Target, an RES domain-containing protein from Neisseriales (possibly one domain of it): MIAWRISRFEDLRGLGGIRARGRWHNAGQPIVYLADHAASAMLEMLVHSEFAVLPNTFTLLKVDIPDGLVQALDPAQLSADWRDDQEQTRALGDTWLAQAPGAVLRVPSALAVEGWNYLLNPVHPDAAACKILAAMQAPLDPRFRPG

Starting design, a 94-residue minibinder: NFRARRYQRIARKSRATIDELRGNMKDPAEKAEFERQKRALQAALRKLRAKVEELLALERAHAHHHRIRRVAAEVERLHQEAFYLLMDLTRQIY

The predicted pose of the binder on its target:
């Protein structure tokens, strides 16, 4: 399957996860966040940015994930208000990283109803089968910029 | 002036990000890279602040419109540079 990431760091080492927490992890461990579509990756960038400082271009990574490496998060593990409870989702992600049952976990997107994000565990042995197929410089449409 | 407000926002975000990350750098090579990136961001913010102050002074002095536009364009470029350095500091994805 194909998943997408916006980053100028053209690797899957997940070093950002050591530096910063996200929705599904606390800081201190490698992790890569991937979106199910290039548009979903752009949506993630937009909600974490101020429109006034949006870049003129961005680097879009096309990532190949062998289908057999993908496990789905059991939806029964999420409360109805999970989008507003990042302590819960971080705890689930931290546990998944520590137990390392697989290289890739499919989780629901907090931003796109019926959308998916993929968590890649870089230290899992099977993570080496995930590959960046392309890194593309894409323009950001000027209508996202104010004035 | 909205450019002054944007500078203040990115300066605050940068300080908060630095403070959050400081305790997460346990490996000496990561600490050295973090300190280098932190210094680069702080230098970029100083340049941005200085250029915003120049713009405000030109506006108060009612300088020629072409000069104000040229300095405002440089403020925009410096703001984007500071933002890229902030993204690099976190190695942030969306």
């Amino acid at each position: 399957m194909i998943a997408w990431r916006i980053s100028r760091f053209e690797d899957l080492r997940g070093l950002g996860g050591i530096r910063a927490r996200g929705r599904w992890h606390n800081a201190g461990q490698p992790i890569v966040y991937l979106a199910d579509h290039a548009a979903s990756a752009m949506l993630e960038m937009l909600v974490h940015s101020e429109f006034a400082v949006l870049p003129n271009t961005f680097t879009l990574l096309k990532v190949d994930i062998p289908d057999g490496l993908v496990q789905a998060l059991d939806p029964a593990q999420l409360s109805a208000d999970w989008r507003d409870d990042q302590e819960q989702t971080r705890a689930l992600g931290d546990t998944w990283l520590a137990q390392a049952p697989g290289a890739v976990l499919r989780v629901p997107s907090a931003l796109a109803v019926e959308g998916w994000n993929y968590l890649l565990n870089p230290v899992h042995p099977d993570a080496a089968a995930c590959k960046i197929l392309a890194a593309m410089q894409a323009p950001l449409d000027p209508r996202f910029r104010p004035g | 002036n909205f450019r002054a407000r944007r500078y203040q926002r990115i300066a605050r975000k940068s300080r908060a990000t630095i403070d959050e990350l400081r305790g997460n750098m346990k490996d000496p090579a990561e600490k050295a890279e973090f300190e280098r990136q932190k210094r680069a961001l702080q230098a970029a913010l100083r340049k941005l602040r200085a250029k915003v102050e120049e713009l405000l002074a030109l506006e108060r002095a009612h300088a020629h419109h072409h000069r104000i536009r040229r300095v405002a364009a440089e403020v925009e470029r410096l703001h984007q540079e500071a933002f890229y350095l902030l993204m690099d500091l976190t190695r942030q994805i969306y």

The site spanned helices, strands and loops of the target. Target Arg19 met all three binder helices, while target Glu50, Ala52, Val53 and Pro55 lay against the first and third. The end of the third helix and the tail beyond it reached target Arg8, Phe9 and Tyr33. All structures were predicted and all binding outcomes inferred from them, with nothing measured.

Candidate 1 changed binder aspartate 88 to leucine, leucine 89 to arginine and tyrosine 94 to leucine. It was less likely to bind, by the model, so the start remained the incumbent. In the third helix, Asp88 had formed a salt bridge with target Arg8 and the Leu89 backbone had hydrogen-bonded to target Arg19, while the tail's Tyr94 had bonded to the target Tyr33 backbone. No reliable pose emerged. Removing an acid and adding a base near two arginines may have been costly, though the edits were not separated.

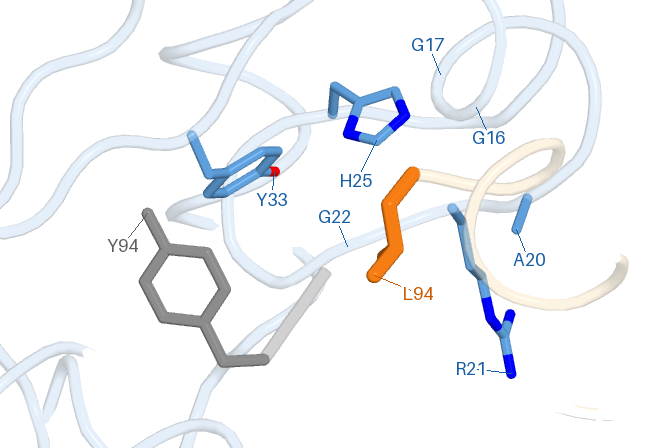
Tyrosine 94 to leucine, laid onto the earlier pose near target Gly16, His25 and Tyr33, with the old side chain gray, the new one orange and target residues blue. Only one of the repeated predictions is pictured each time, with dashes for its possible hydrogen bonds; some don't hold up in repeat predictions, and the text doesn't count them.

Candidate 2 edited the first helix, glutamate 20 to tyrosine and asparagine 24 to aspartate. The pair was expected to hurt and was dropped. Glu20 had made no steady contact, but Asn24 had hydrogen-bonded to the target Arg19 backbone. Aspartate lacks the amide's hydrogen-bond donor, a possible cause, although the new complex was too uncertain to check.

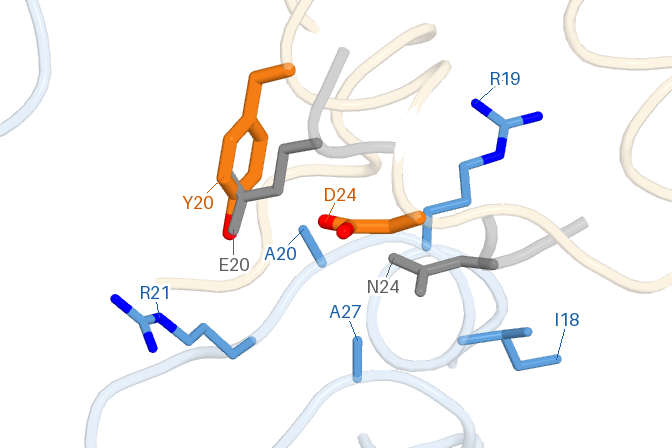
Asparagine 24 to aspartate and glutamate 20 to tyrosine, beside target Arg19, Ala20 and Arg21.

Candidate 3 combined leucine 21 to valine, arginine 91 to glutamate and tyrosine 94 to phenylalanine. A weaker binder was expected, and the incumbent stayed. Leu21, in the first helix, had rested on target Ala20, and Arg91, in the tail, had paired with target Asp11. Phenylalanine removed the hydroxyl that probably linked Tyr94 to the target Tyr33 backbone. Without a dependable pose, the new contacts could not be read.

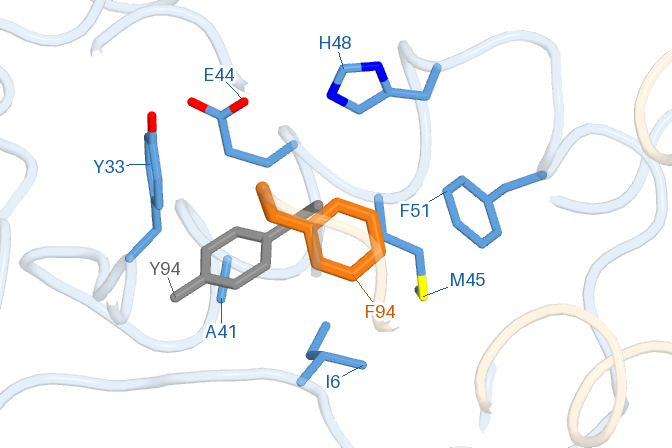
Tyrosine 94 to phenylalanine, among target Tyr33, Glu44 and Met45.

Candidate 4 changed arginine 9 to alanine in the first helix and glutamine 37 to phenylalanine in the second. By the model it was about as likely to bind, and it was not kept. Ala9 gave up the salt bridge to target Glu50, and Phe37 lay against target Arg19 instead of hydrogen-bonding to it. New salt bridges, from binder Arg12 to target Glu50 and binder Glu33 to target Arg19, may have compensated.

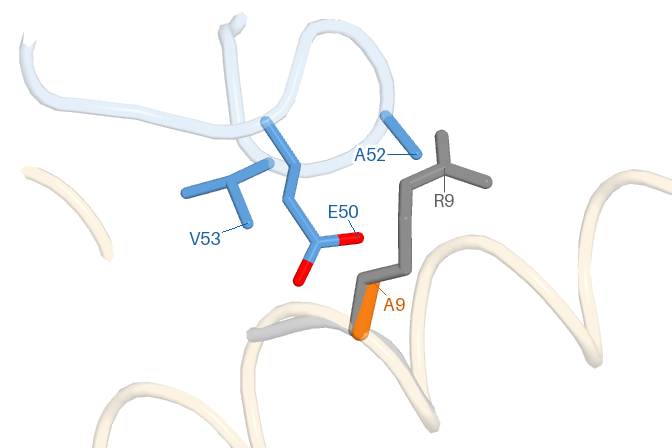
Arginine 9 to alanine near target Glu50, Ala52 and Val53, with the old binder laid onto the new pose.

Candidate 5 carried leucine 21 to valine and arginine 91 to glutamate. It was expected to be a stronger binder and became the incumbent. Val21 touched target Arg19 rather than Ala20. Glu91 lost the bridge to target Asp11, but ended a like-charge approach to target Arg13 and hydrogen-bonded to the backbone of target Leu15 and Gly16. Neither edit could be credited alone. Candidate 3 differed only by Phe94, so the tyrosine hydroxyl appeared to matter in this background.

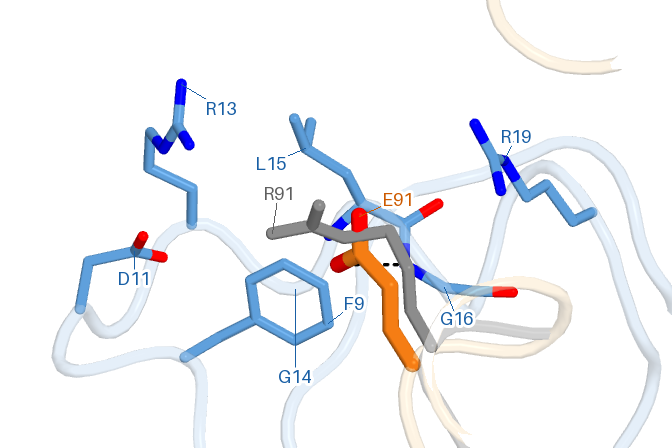
Arginine 91 to glutamate, with target Phe9, Asp11, Arg13, Leu15 and Gly16.

Candidate 6 made one edit in the third helix, glutamate 76 to leucine. This was expected to hurt badly and was discarded. Glu76 had formed a salt bridge with target Arg145, which leucine could not supply, and the binder was no longer placed with confidence. The lost charge pair was the likeliest cause.

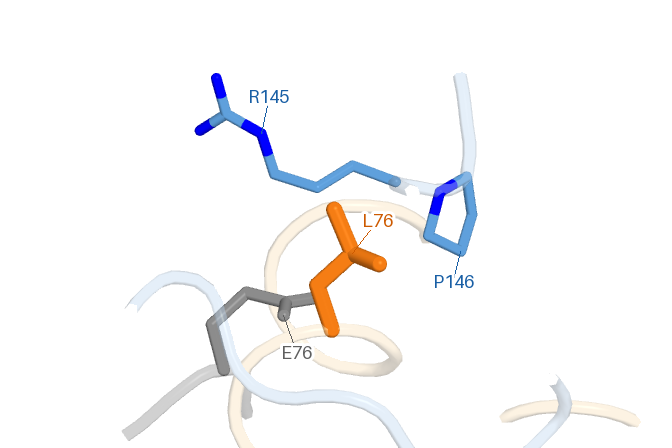
Glutamate 76 to leucine, beside target Arg145 and Pro146.

Candidate 7 changed lysine 13 to glutamate, histidine 79 to tryptophan and glutamate 91 to lysine. The model made it far less likely to bind than the incumbent. Lys13, in the first helix, had lacked a steady partner, His79 in the third had leaned on target Val53, and Glu91 had bonded to the target backbone. Tryptophan's bulk or either charge reversal could have contributed, but no trustworthy pose was available to distinguish them.

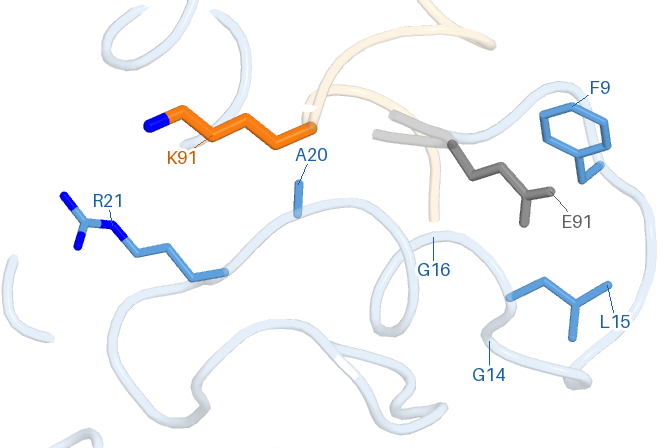
Glutamate 91 to lysine, laid onto the earlier pose near target Phe9, Leu15 and Gly16.

Candidate 8 changed tyrosine 84 to glutamate in the third helix, with glutamate 91 to arginine and glutamine 92 to glycine in the tail. It was expected to be a much stronger binder, and all three edits were carried forward. Tyr84 had lain against target Arg8 and bonded to the target Thr57 backbone. Glu84 exchanged that bond for a salt bridge with the arginine, a plausible source of the gain. Arg91 kept the packing on target Phe9, Leu15 and Gly16, while Gly92 largely withdrew from target Arg5, Ile6 and Ser7, perhaps letting the tail settle differently.

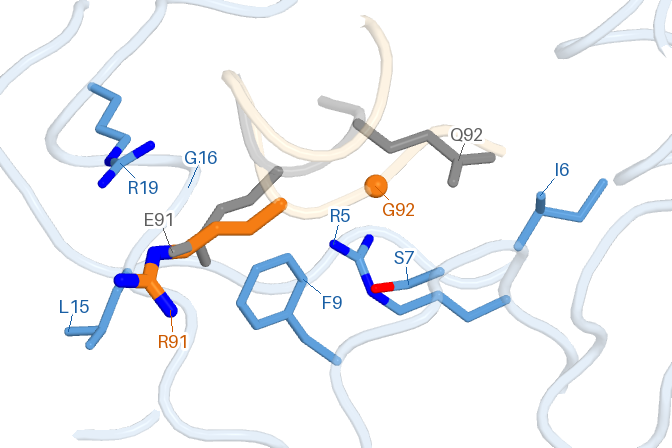
Glutamate 91 to arginine and glutamine 92 to glycine, with target Arg5, Ile6, Ser7 and Phe9.

Candidate 9 paired phenylalanine 83 to tyrosine with tyrosine 94 to phenylalanine. Binding became much less likely, by the model, and neither edit was kept. Phe83, in the third helix, had sat against target Met45, Val53 and Pro55, and Tyr94 against target Tyr33 and Glu44. The edits added a hydroxyl at a nonpolar patch and removed one near an acid, but the uncertain pose left the cause open.

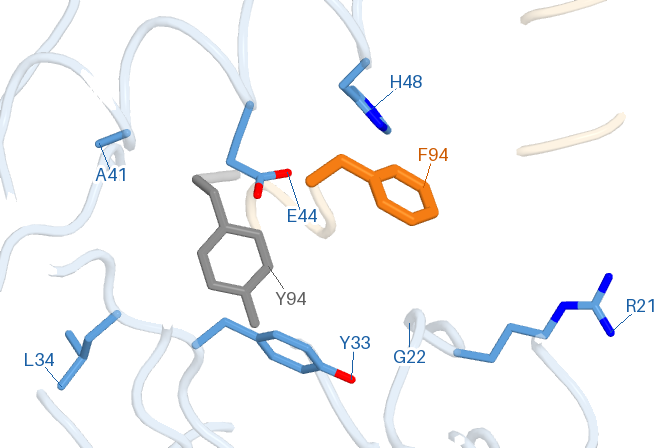
Tyrosine 94 to phenylalanine, laid onto the earlier pose near target Tyr33, Glu44 and His48.

Candidate 10 changed lysine 13 to glutamine, histidine 79 to isoleucine and glutamine 80 to tyrosine. It was expected to be a far weaker binder and was set aside. In this incumbent Lys13 bonded to the backbone of target His48, a residue Gln13 only grazed. Ile79 lost touch with target Val53. Tyr80 still met target Pro55 and Asn56 but lacked the glutamine's hydrogen bonds to target Thr57. Any of these losses may have contributed.

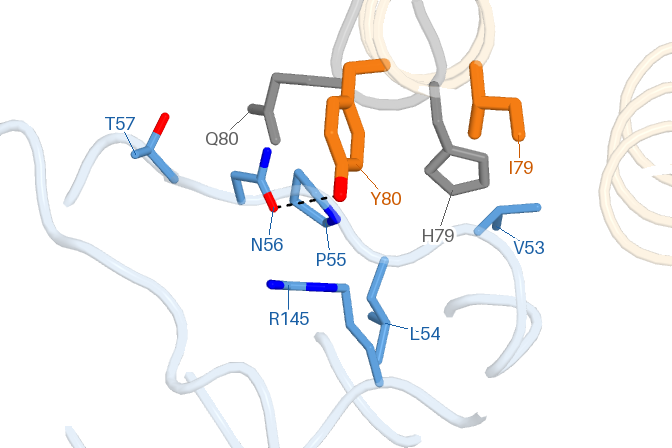
Glutamine 80 to tyrosine and histidine 79 to isoleucine, along target Val53, Pro55, Asn56 and Thr57.

Candidate 11 changed only glutamine 80 to asparagine. The edit was expected to hurt greatly, and the incumbent held. Gln80 had hydrogen-bonded to target Thr57 and to the backbone of target Asn56 and Thr57, whereas Asn80 merely touched target Pro55. The same amide, on a side chain one carbon shorter, apparently could not reach its partners.

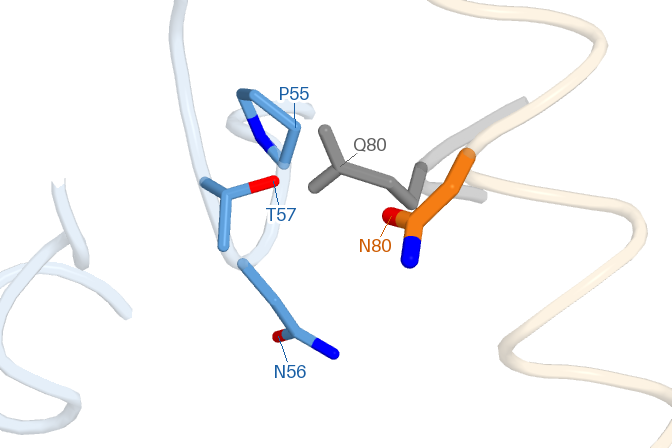
Glutamine 80 to asparagine, beside target Pro55, Asn56 and Thr57.

Candidate 12 returned glutamate 84 to tyrosine. It was far less likely to bind, by the model, so Glu84 stayed. Tyrosine regained the bond to the target Thr57 backbone but lost the salt bridge to target Arg8, and binder Glu33 lost its bridge to target Arg19. This isolated one edit of candidate 8 and suggested that an acid suited target Arg8 much better than an aromatic ring did.

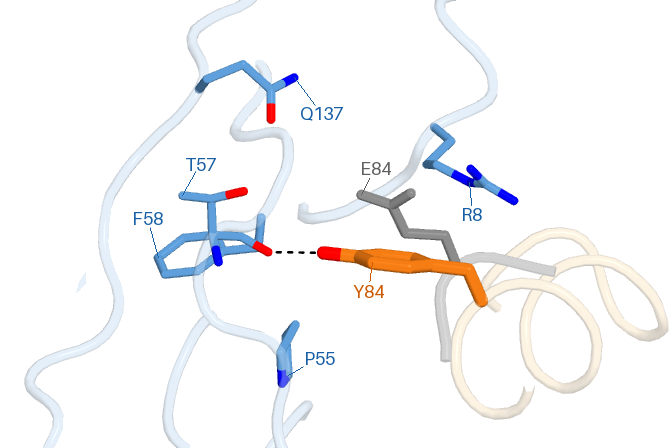
Glutamate 84 to tyrosine, with target Arg8, Pro55 and Thr57.

Candidate 13 changed methionine 25 to valine, in the loop after the first helix. The edit was expected to help and entered the incumbent. Both side chains only brushed target Arg19, so local contacts did not explain the gain. Elsewhere, binder Arg6 added packing on target Ala52, and binder Tyr94 on target Arg5 and Gly16, hinting at an indirect effect.

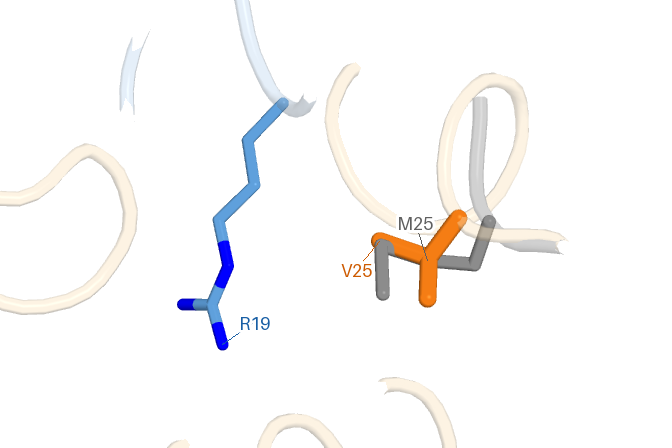
Methionine 25 to valine, near target Arg19.

Candidate 14 combined glutamate 20 to glutamine with glutamine 80 to threonine. A weaker binder was expected, and both edits were dropped. Gln20 stayed against target Ala20 but lost the glutamate's bond to the target Arg21 backbone. Thr80 touched target Pro55 without bonding to target Asn56 or Thr57. That fitted a need for reach at position 80, though the two effects were not separated.

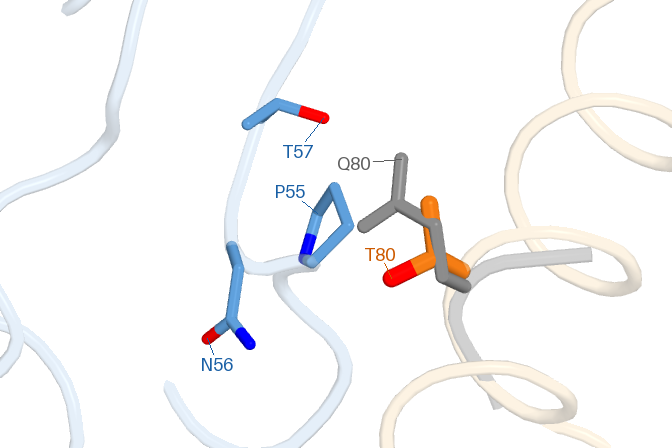
Glutamine 80 to threonine, beside target Pro55, Asn56 and Thr57.

Candidate 15 changed arginine 6 to glutamate, phenylalanine 83 to tyrosine and arginine 91 to glutamate. Together they were expected neither to help nor to hurt, and the incumbent stayed. In the first helix, Glu6 traded hydrogen bonds to the backbone of target Ala52 and Leu54 for a salt bridge with target Arg145, previously a like-charge neighbor. Tyr83 kept target Val53 and Pro55 but met Leu54 instead of Met45. Glu91 preserved the arginine's backbone bonds and packing, now with a like charge nearby in target Asp11. Gains and losses may have cancelled.

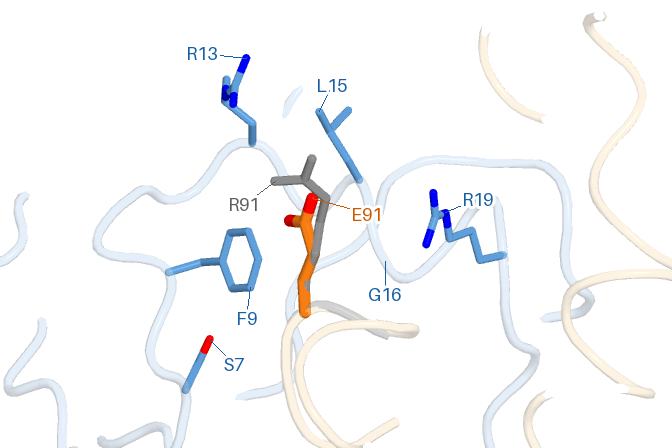
Arginine 91 to glutamate, with target Ser7, Phe9, Leu15 and Gly16.

Candidate 16 paired arginine 91 to glutamate with tyrosine 94 to phenylalanine. It was about as likely to bind as the incumbent, by the model, and was not adopted. The Glu91 backbone still bonded to target Arg5 and Ser7. Phe94 lost the hydrogen bonds to the backbone of target Gly17 and Ile31, but remained against target Gly16, Gly17, His25 and Tyr33. Ring packing seemed sufficient here, unlike in candidate 3.

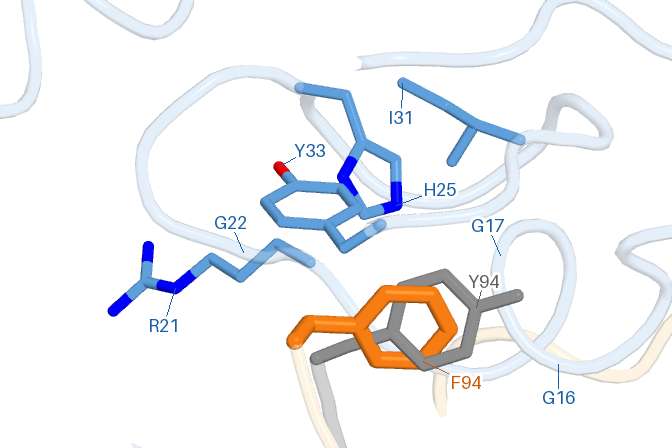
Tyrosine 94 to phenylalanine, among target Gly17, His25, Ile31 and Tyr33.

The best design overall was candidate 13: NFRARRYQRIARKSRATIDEVRGNVKDPAEKAEFERQKRALQAALRKLRAKVEELLALERAHAHHHRIRRVAAEVERLHQEAFELLMDLTRGIY

It differed from the start by leucine 21 to valine, methionine 25 to valine, tyrosine 84 to glutamate and glutamine 92 to glycine. It was expected to be a far stronger binder than the start, and its interface was predicted with confidence.

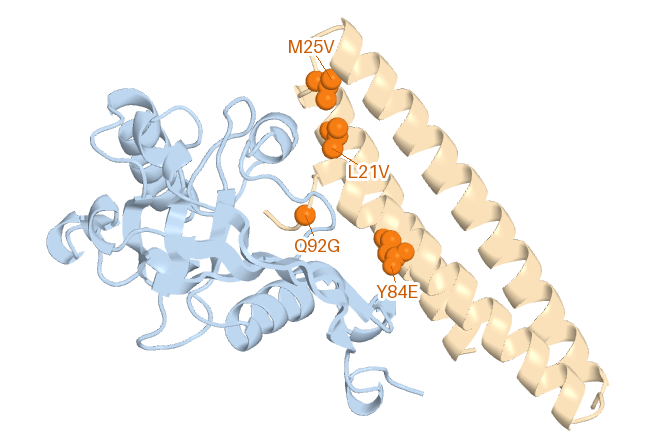
The whole final complex, with the target pale blue, the binder pale orange and side chains that differ from the start as orange spheres.

The predictions favored a binder whose third helix offered well-matched polar side chains. Single edits supported a glutamine at 80, long enough to reach target Asn56 and Thr57, and a glutamate at 84 facing target Arg8, which binder Asp88 also engaged. They also supported valine at 25 and glutamate at 76, although the latter's bridge to target Arg145 was not a steady part of the final interface. Less directly, they favored keeping binder His79 and an aromatic ring at 83 against target Val53, along with binder Lys13, Glu20 and Asn24 as hydrogen-bond partners for the target backbone.

In the tail, position 91 accepted arginine or glutamate, apparently relying on backbone bonds and packing more than on charge. Tyrosine was the safer ring at 94, since phenylalanine was tolerated in only one background. The predictions argued against shortening the side chain at 80, replacing the acids at 76 or 84 with leucine or tyrosine respectively, and combining Tyr83 with Phe94, even though each of those two was tolerated alongside other edits.